The target was a methylated-DNA--protein-cysteine methyltransferase from Nitrososphaerota, possibly a single domain of it.

Target sequence: MSFNRRNSNKKTSTGHNNHIDGQAVYSLVSNIPPGKVVTYGQLATSLGNSRAARGIGKVLNKNPRPVIVPCHRVVCSDGHVGGYMYGKKRKISLLIKEGIPIDNDIIKDFEKYRISS

Starting minibinder sequence: PSPLERRIAELERQIEELFERMDVEIAEFLRLKREGSTPELDEAYDQFHRRHKAEYKPLQAELDRVEAALAAAQ

Predicted starting complex, target first:
């Protein structure tokens, strides 16, 4: 007699799904306006998997349409700009052109430019 | 500046020139997308990105090598 198999209620997952839908990531990123940023953690949470922030970085590094899909607007939670497929200097240049002040690879007044969630 | 520093500056200039060309083409793609997005325009952008990435990667790899050589010499 299996009590658990007769229960059709949602179980707390023992198999945490670490798969990240890249198109869902690109869709969320496409909504970030110029002059604003979000964090990898904010994207992970929006996708329903707050532990997937590192995997989001890998998805963004494969972005087939950089700038058009603005992966340069995704940054670290501490305000560091993070990596970019065309290098950190290029990412900083793109953000500065959008009016975001950066010093020593860190966004100045970070919470001003971070989209609230 | 040392020969390694001169090589770094030359590679950085070549990468900057690549990015300047990319910026011009991206602005044109953005202008065209405002007129209407099509699968043909999206495919053209995908091909443009692949060509620029193929140009960028060897330049950045060489820059990384020369920067490592400079750091080791100090």

All structures and binding effects described here were computed, and none was measured.

## Trial 1: I26V

With I26V in place, the binder was predicted to underperform the template, the best design so far and at this point the starting sequence. Ile26, on the binder's first helix, packed against Val67 in a target loop. Valine kept that contact but is one carbon shorter, so it probably filled the space less completely. The change was dropped.

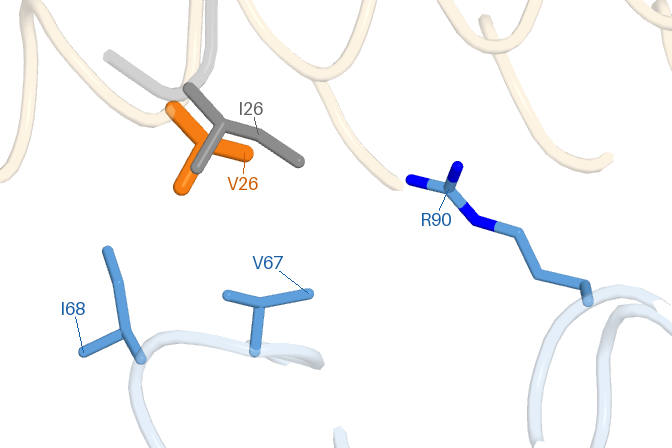
The I26V change near target Val67, Ile68 and Arg90, with the old side chain gray, the new one orange and the target's residues blue. These views use one predicted model apiece and draw its polar contacts as dashes; some don't hold up in repeat predictions, and the text doesn't count them.

## Trial 2: I26W

I26W rendered the binder less potent in the model, and it was not kept. Tryptophan reached beyond target Val67 to touch Pro66 and Tyr86 as well, so a lack of contacts did not explain the result. Since both a smaller and a larger side chain had fallen short, the site seemed to select for shape, which a broad, rigid indole may have matched poorly.

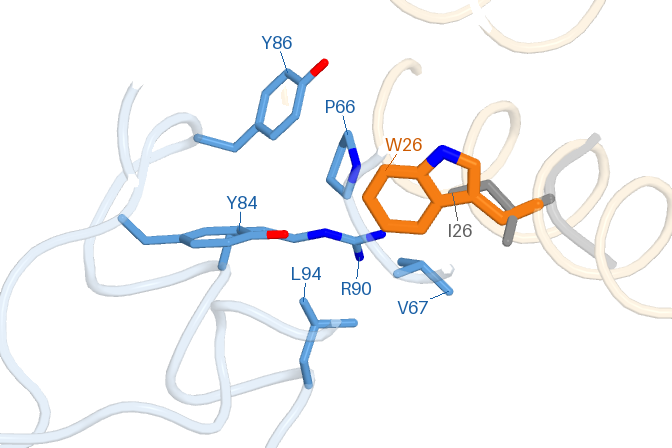
The I26W change among target Pro66, Val67, Tyr86 and Arg90.

## Trial 3: K33L

With K33L, the binder was expected to grip the target about as well as before. Lys33, farther along the first helix, lay against target Ile68, and leucine did the same. Lysine's hydrocarbon stem can serve as a nonpolar surface, which suggested that this contact had little need of the charge. The template kept its lysine.

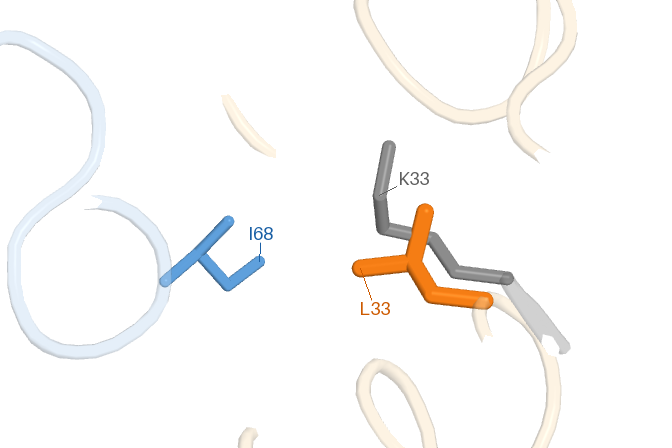
The K33L change beside target Ile68.

## Trial 4: L30M

The L30M variant stood level with the template in predicted binding. Leu30, on the first helix, touched target Ile68, whereas the longer methionine touched both Ile68 and Val67. The added reach may have been offset by the cost of ordering a more flexible side chain, and leucine stayed.

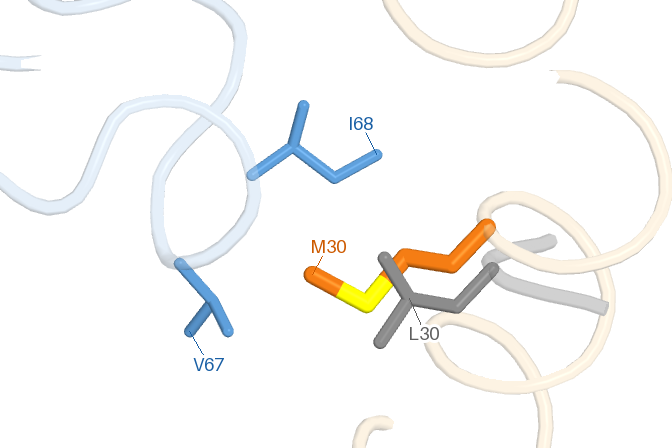
The L30M change beside target Val67 and Ile68.

## Trial 5: D23E

After D23E, the binder was predicted to hold the target far more loosely than the template did. Asp23, on the first helix, formed salt bridges with Arg90 and Lys97 in a helical part of the target. The variant could not be placed with confidence, so its contacts were unknown. Glutamate preserves the charge, and its extra methylene may have carried the carboxylate out of position between the two partners. Aspartate was retained.

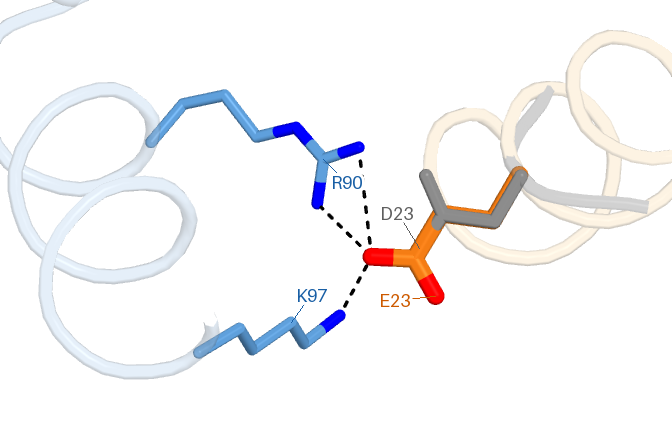
The D23E change with target Arg90 and Lys97.

## Trial 6: F19I

Given F19I, the model expected greatly diminished binding, and the change was discarded. Phe19, on the first helix, rested against target Tyr86 and Arg90. Isoleucine touched both, and the binder's His49 even gained a hydrogen bond to the backbone of target Pro64. The contacts alone thus left the loss unexplained, but a flat aromatic ring plausibly suited neighboring tyrosine and arginine side chains better than a branched aliphatic group did.

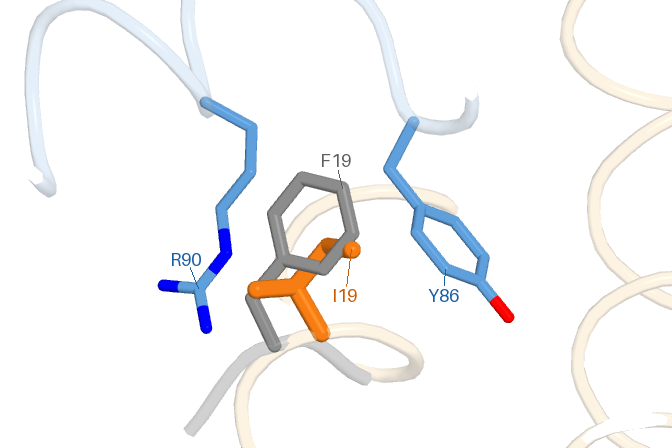
The F19I change against target Tyr86 and Arg90.

## Trial 7: I26R

With I26R in place, the modelled binder fell far short of the template. Arginine still packed against target Val67, as isoleucine had, but it brought a positive charge close to target Arg90. Repulsion, added to a poorer fit, could explain why this was the most costly of the three replacements at this position. Ile26 remained.

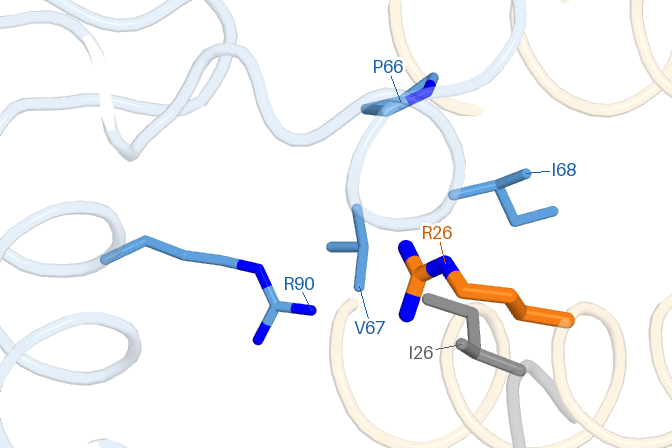
The I26R change near target Val67 and Arg90.

## Trial 8: M22K

M22K made the binder much less potent by prediction, and it was set aside. Met22, on the first helix, packed against target Tyr86, while the lysine variant yielded no reliable arrangement of the complex. The two side chains are similar in length and flexibility, so the likely difficulty was a charged tip where a nonpolar one had met the ring.

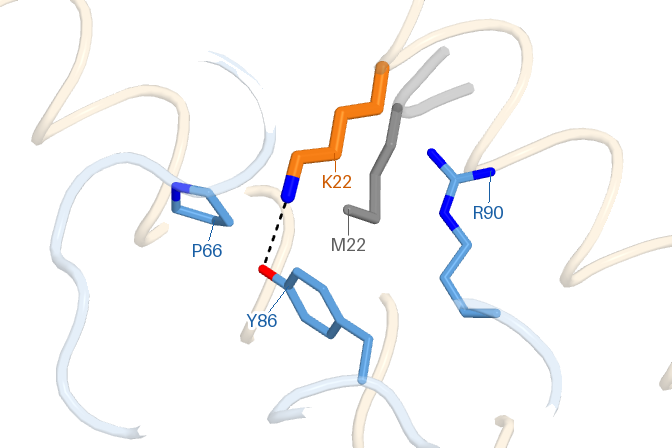
The M22K change near target Pro66, Tyr86 and Arg90.

## Trial 9: K53M

With K53M, the binder was predicted to grip the target better. Lys53, on the second helix, had only grazed target Asn61 and Tyr86. Methionine settled against target Met85 and Tyr86, and the residue made a backbone hydrogen bond to Tyr86. Elsewhere, binder Glu12 gained a salt bridge with target Lys89, and binder Tyr56 gained a hydrogen bond to the backbone of target Gly87.

An uncharged, adaptable side chain probably nestled into this loop more readily than lysine, whose charge favors water, and may have helped seat its neighbors too. The K53M design became the template.

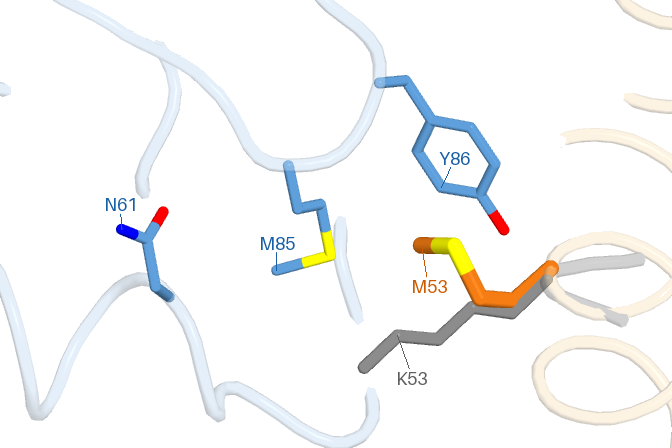
The K53M change with target Asn61, Met85 and Tyr86.

## Trial 10: H49L

The H49L variant stood far below the new template in computed binding and was not adopted. His49, on the second helix, packed against target Pro64, Pro66 and Tyr86 and hydrogen-bonded to Tyr86. Leucine touched only Arg65 and Pro66. Within the binder, Met53 lost its contact with target Met85 and its hydrogen bond, and Phe29 replaced Lys33 against target Ile68. Histidine's flat, polar ring apparently linked two stretches of target loop in a way leucine could not.

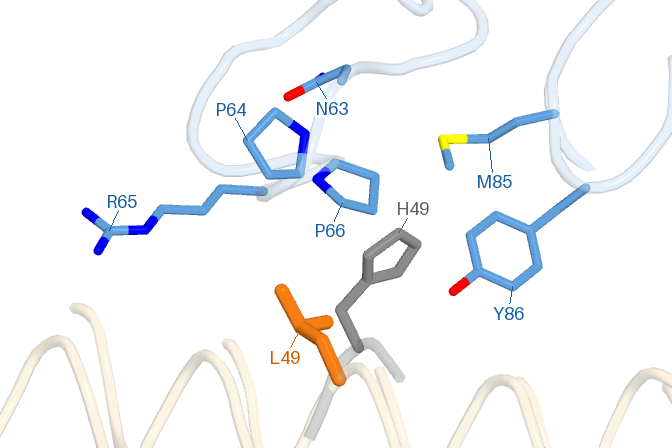
The H49L change among target Pro64, Arg65, Pro66 and Tyr86.

## Trial 11: D23W

After D23W, the binder's predicted hold was far looser than the template's, and no trustworthy pose emerged. Tryptophan has no charge with which to replace aspartate's salt bridges to target Arg90 and Lys97, and it is much bulkier. Taken with the glutamate result, this suggested a need for both negative charge and short reach. Asp23 stayed.

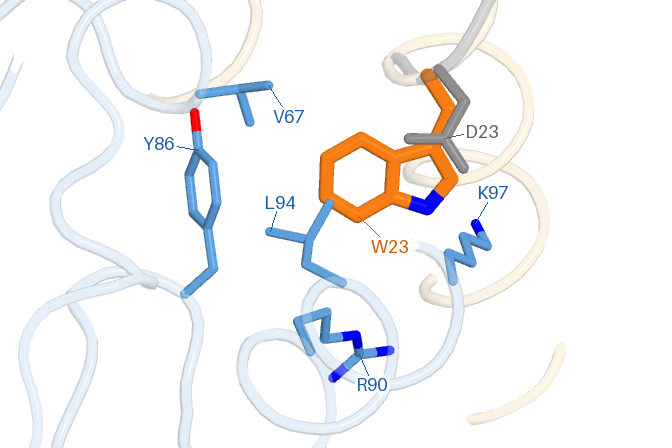
The D23W change near target Tyr86, Arg90 and Lys97.

## Trial 12: M22F

Given M22F, the model expected much weaker binding, so methionine was kept. Phenylalanine still touched target Tyr86, and the binder gained a contact from His52 to Tyr86 and a hydrogen bond from His49 to the target's Pro64 backbone. However, the Glu12 salt bridge and both hydrogen bonds that had arrived with K53M disappeared. The rigid ring may have shifted the binder on the target. With lysine also disfavored, the position appeared to need a side chain both nonpolar and pliable.

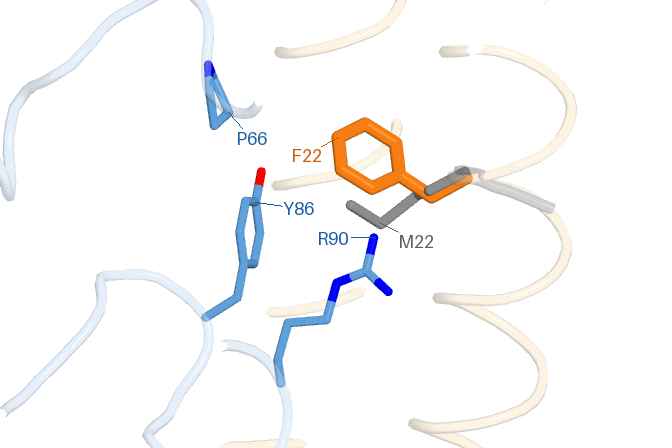
The M22F change near target Pro66, Tyr86 and Arg90.

## Trial 13: Y56F

With Y56F in place, the binder appeared in the model to match the template, which stayed unchanged. Tyr56, on the second helix, packed against target Tyr86 and hydrogen-bonded to the backbone at Tyr86 and Gly87. Phenylalanine gave up those bonds but kept the packing, while binder His49 gained a backbone hydrogen bond to Tyr86. The ring therefore seemed to matter more than the hydroxyl, although the new bond may have compensated in part.

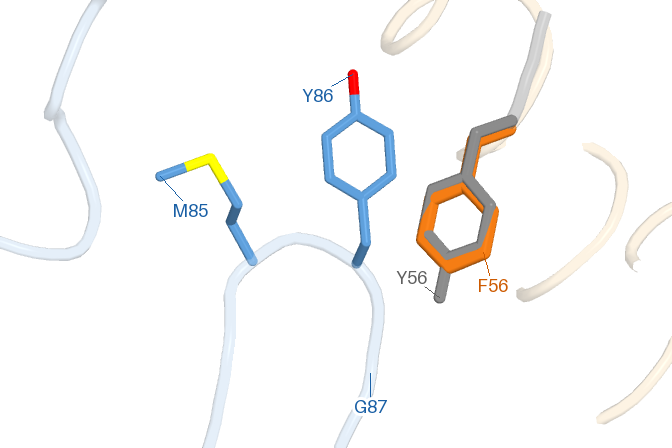
The Y56F change beside target Met85, Tyr86 and Gly87.

## Trial 14: Y45L

Y45L lowered the binder's predicted potency and was dropped. Tyr45, on the second helix, lay against target Arg65 and Ile68 and hydrogen-bonded to the backbone of Pro66. Leucine preserved the packing but could not form that bond. The binder's Glu12 salt bridge and the bond from Tyr56 to target Gly87 were lost too. Tyrosine probably helped fix the binder's orientation, although this change did not separate the roles of ring and hydroxyl.

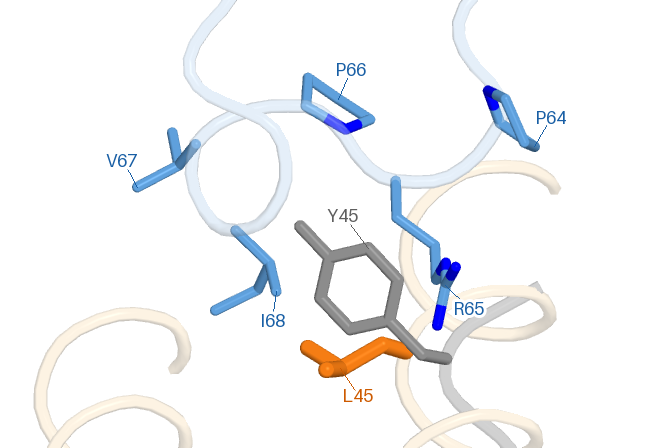
The Y45L change along target Arg65, Pro66 and Ile68.

## Trial 15: Y45K

With Y45K, the binder was expected to grip the target far worse, and tyrosine again remained. Like leucine, lysine touched target Arg65 and Ile68 without bonding to Pro66, but it also placed a positive charge near Arg65. Binder Asp42 stopped packing against that arginine, and Met53 and Tyr56 lost their hydrogen bonds to target Tyr86 and Gly87, respectively. Charge repulsion plausibly accounted for the steeper decline.

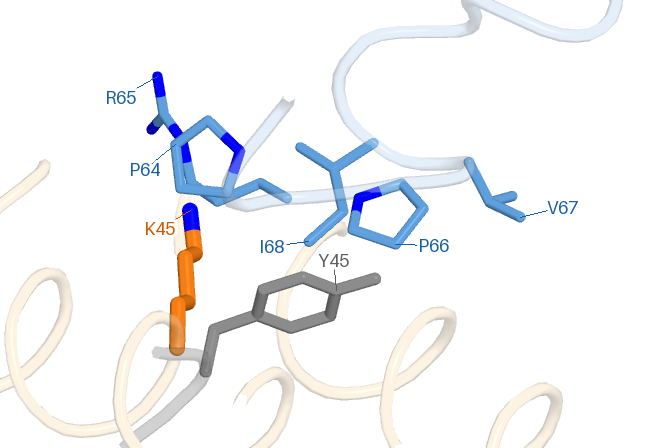
The Y45K change along target Arg65, Pro66 and Ile68.

## Trial 16: Y56R

The Y56R variant fell far below the template in predicted binding and was not kept. Its position on the target was too uncertain for contacts to be assigned. Because phenylalanine had been tolerated, losing tyrosine's hydroxyl was unlikely to be the cause. More probably, a long, charged side chain was a poor substitute for an aromatic ring against target Tyr86.

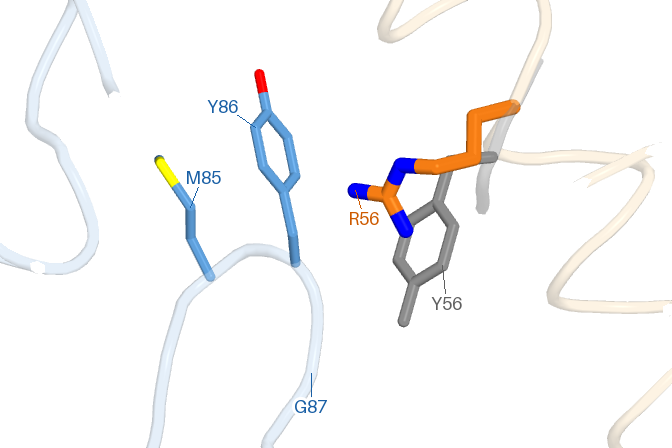
The Y56R change near target Met85, Tyr86 and Gly87.

## Trial 17: F19V

After F19V, the binder was computed to hold on far more loosely than the template, and the model found no dependable pose. Valine, like isoleucine, branches near the backbone and offers no aromatic face to target Tyr86 and Arg90. The two results together pointed to the breadth and flatness of the ring as the useful features, and Phe19 was retained.

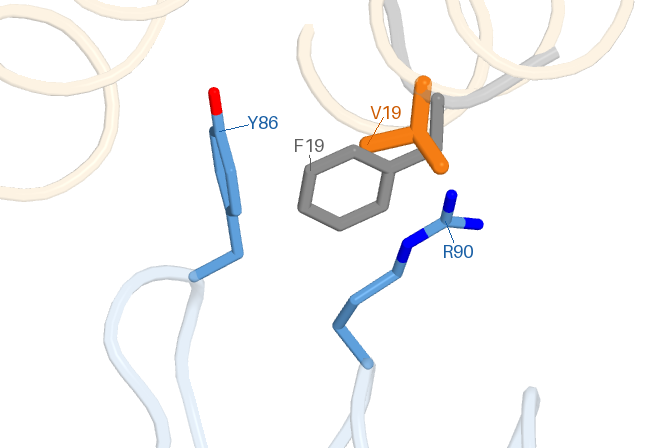
The F19V change, laid onto the earlier design's pose, with target Tyr86 and Arg90.

## Trial 18: D46V

Given D46V, the model expected improved binding. Asp46, on the second helix, had formed a salt bridge with target Arg65, whereas valine packed against that residue. Binder Asp42 still paired with the same arginine, so a second carboxylate may have added little once the cost of shedding its water was paid. Arginine also has a hydrocarbon stem, which a small nonpolar neighbor can cover. The change was carried into the template.

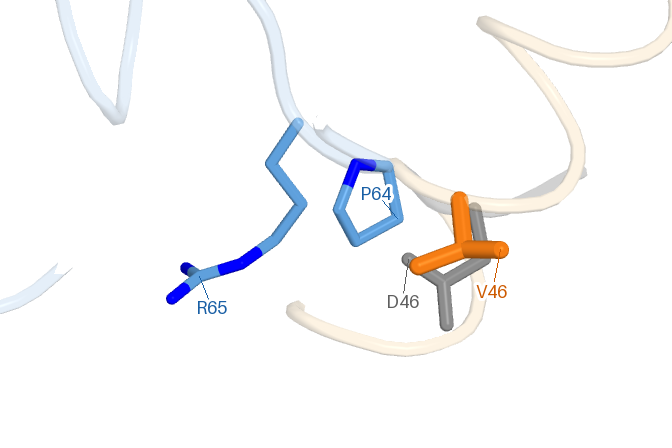
The D46V change near target Pro64 and Arg65.

## What the predictions favored

The best design carried K53M/D46V. It was predicted to bind far better than the starting design, and its interface was modelled with confidence.

Final sequence: PSPLERRIAELERQIEELFERMDVEIAEFLRLKREGSTPELDEAYVQFHRRHMAEYKPLQAELDRVEAALAAAQ

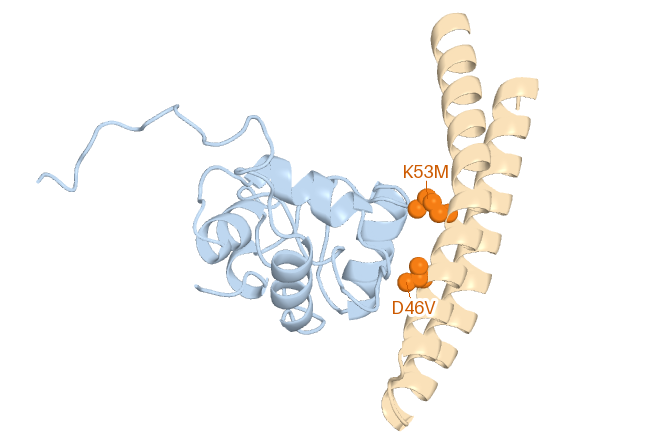
The whole final complex, with the target pale blue, the binder pale orange and the side chains changed by K53M/D46V as orange spheres.

The predictions favored surrounding target Tyr86 with well-fitted binder side chains: aromatic rings at positions 19 and 56, flexible methionines at 22 and 53, and a hydrogen-bonding histidine at 49. The hydroxyl at 56 was dispensable. Along the target loop from Arg65 to Ile68, they favored isoleucine at binder position 26 and tyrosine at 45, while position 30 accepted leucine or methionine and position 33 lysine or leucine.

Charge pairing appeared to depend on placement. Target Arg90 and Lys97 were best served by the short Asp23, whereas target Arg65 did better with Asp42 and a nonpolar Val46 than with two aspartates. The models argued against positive charge at binder positions 22, 26, 45 and 56, bulky rings at 22, 23 and 26, aliphatic replacements at 19, 45 and 49, and even a one-carbon lengthening at 23 or shortening at 26.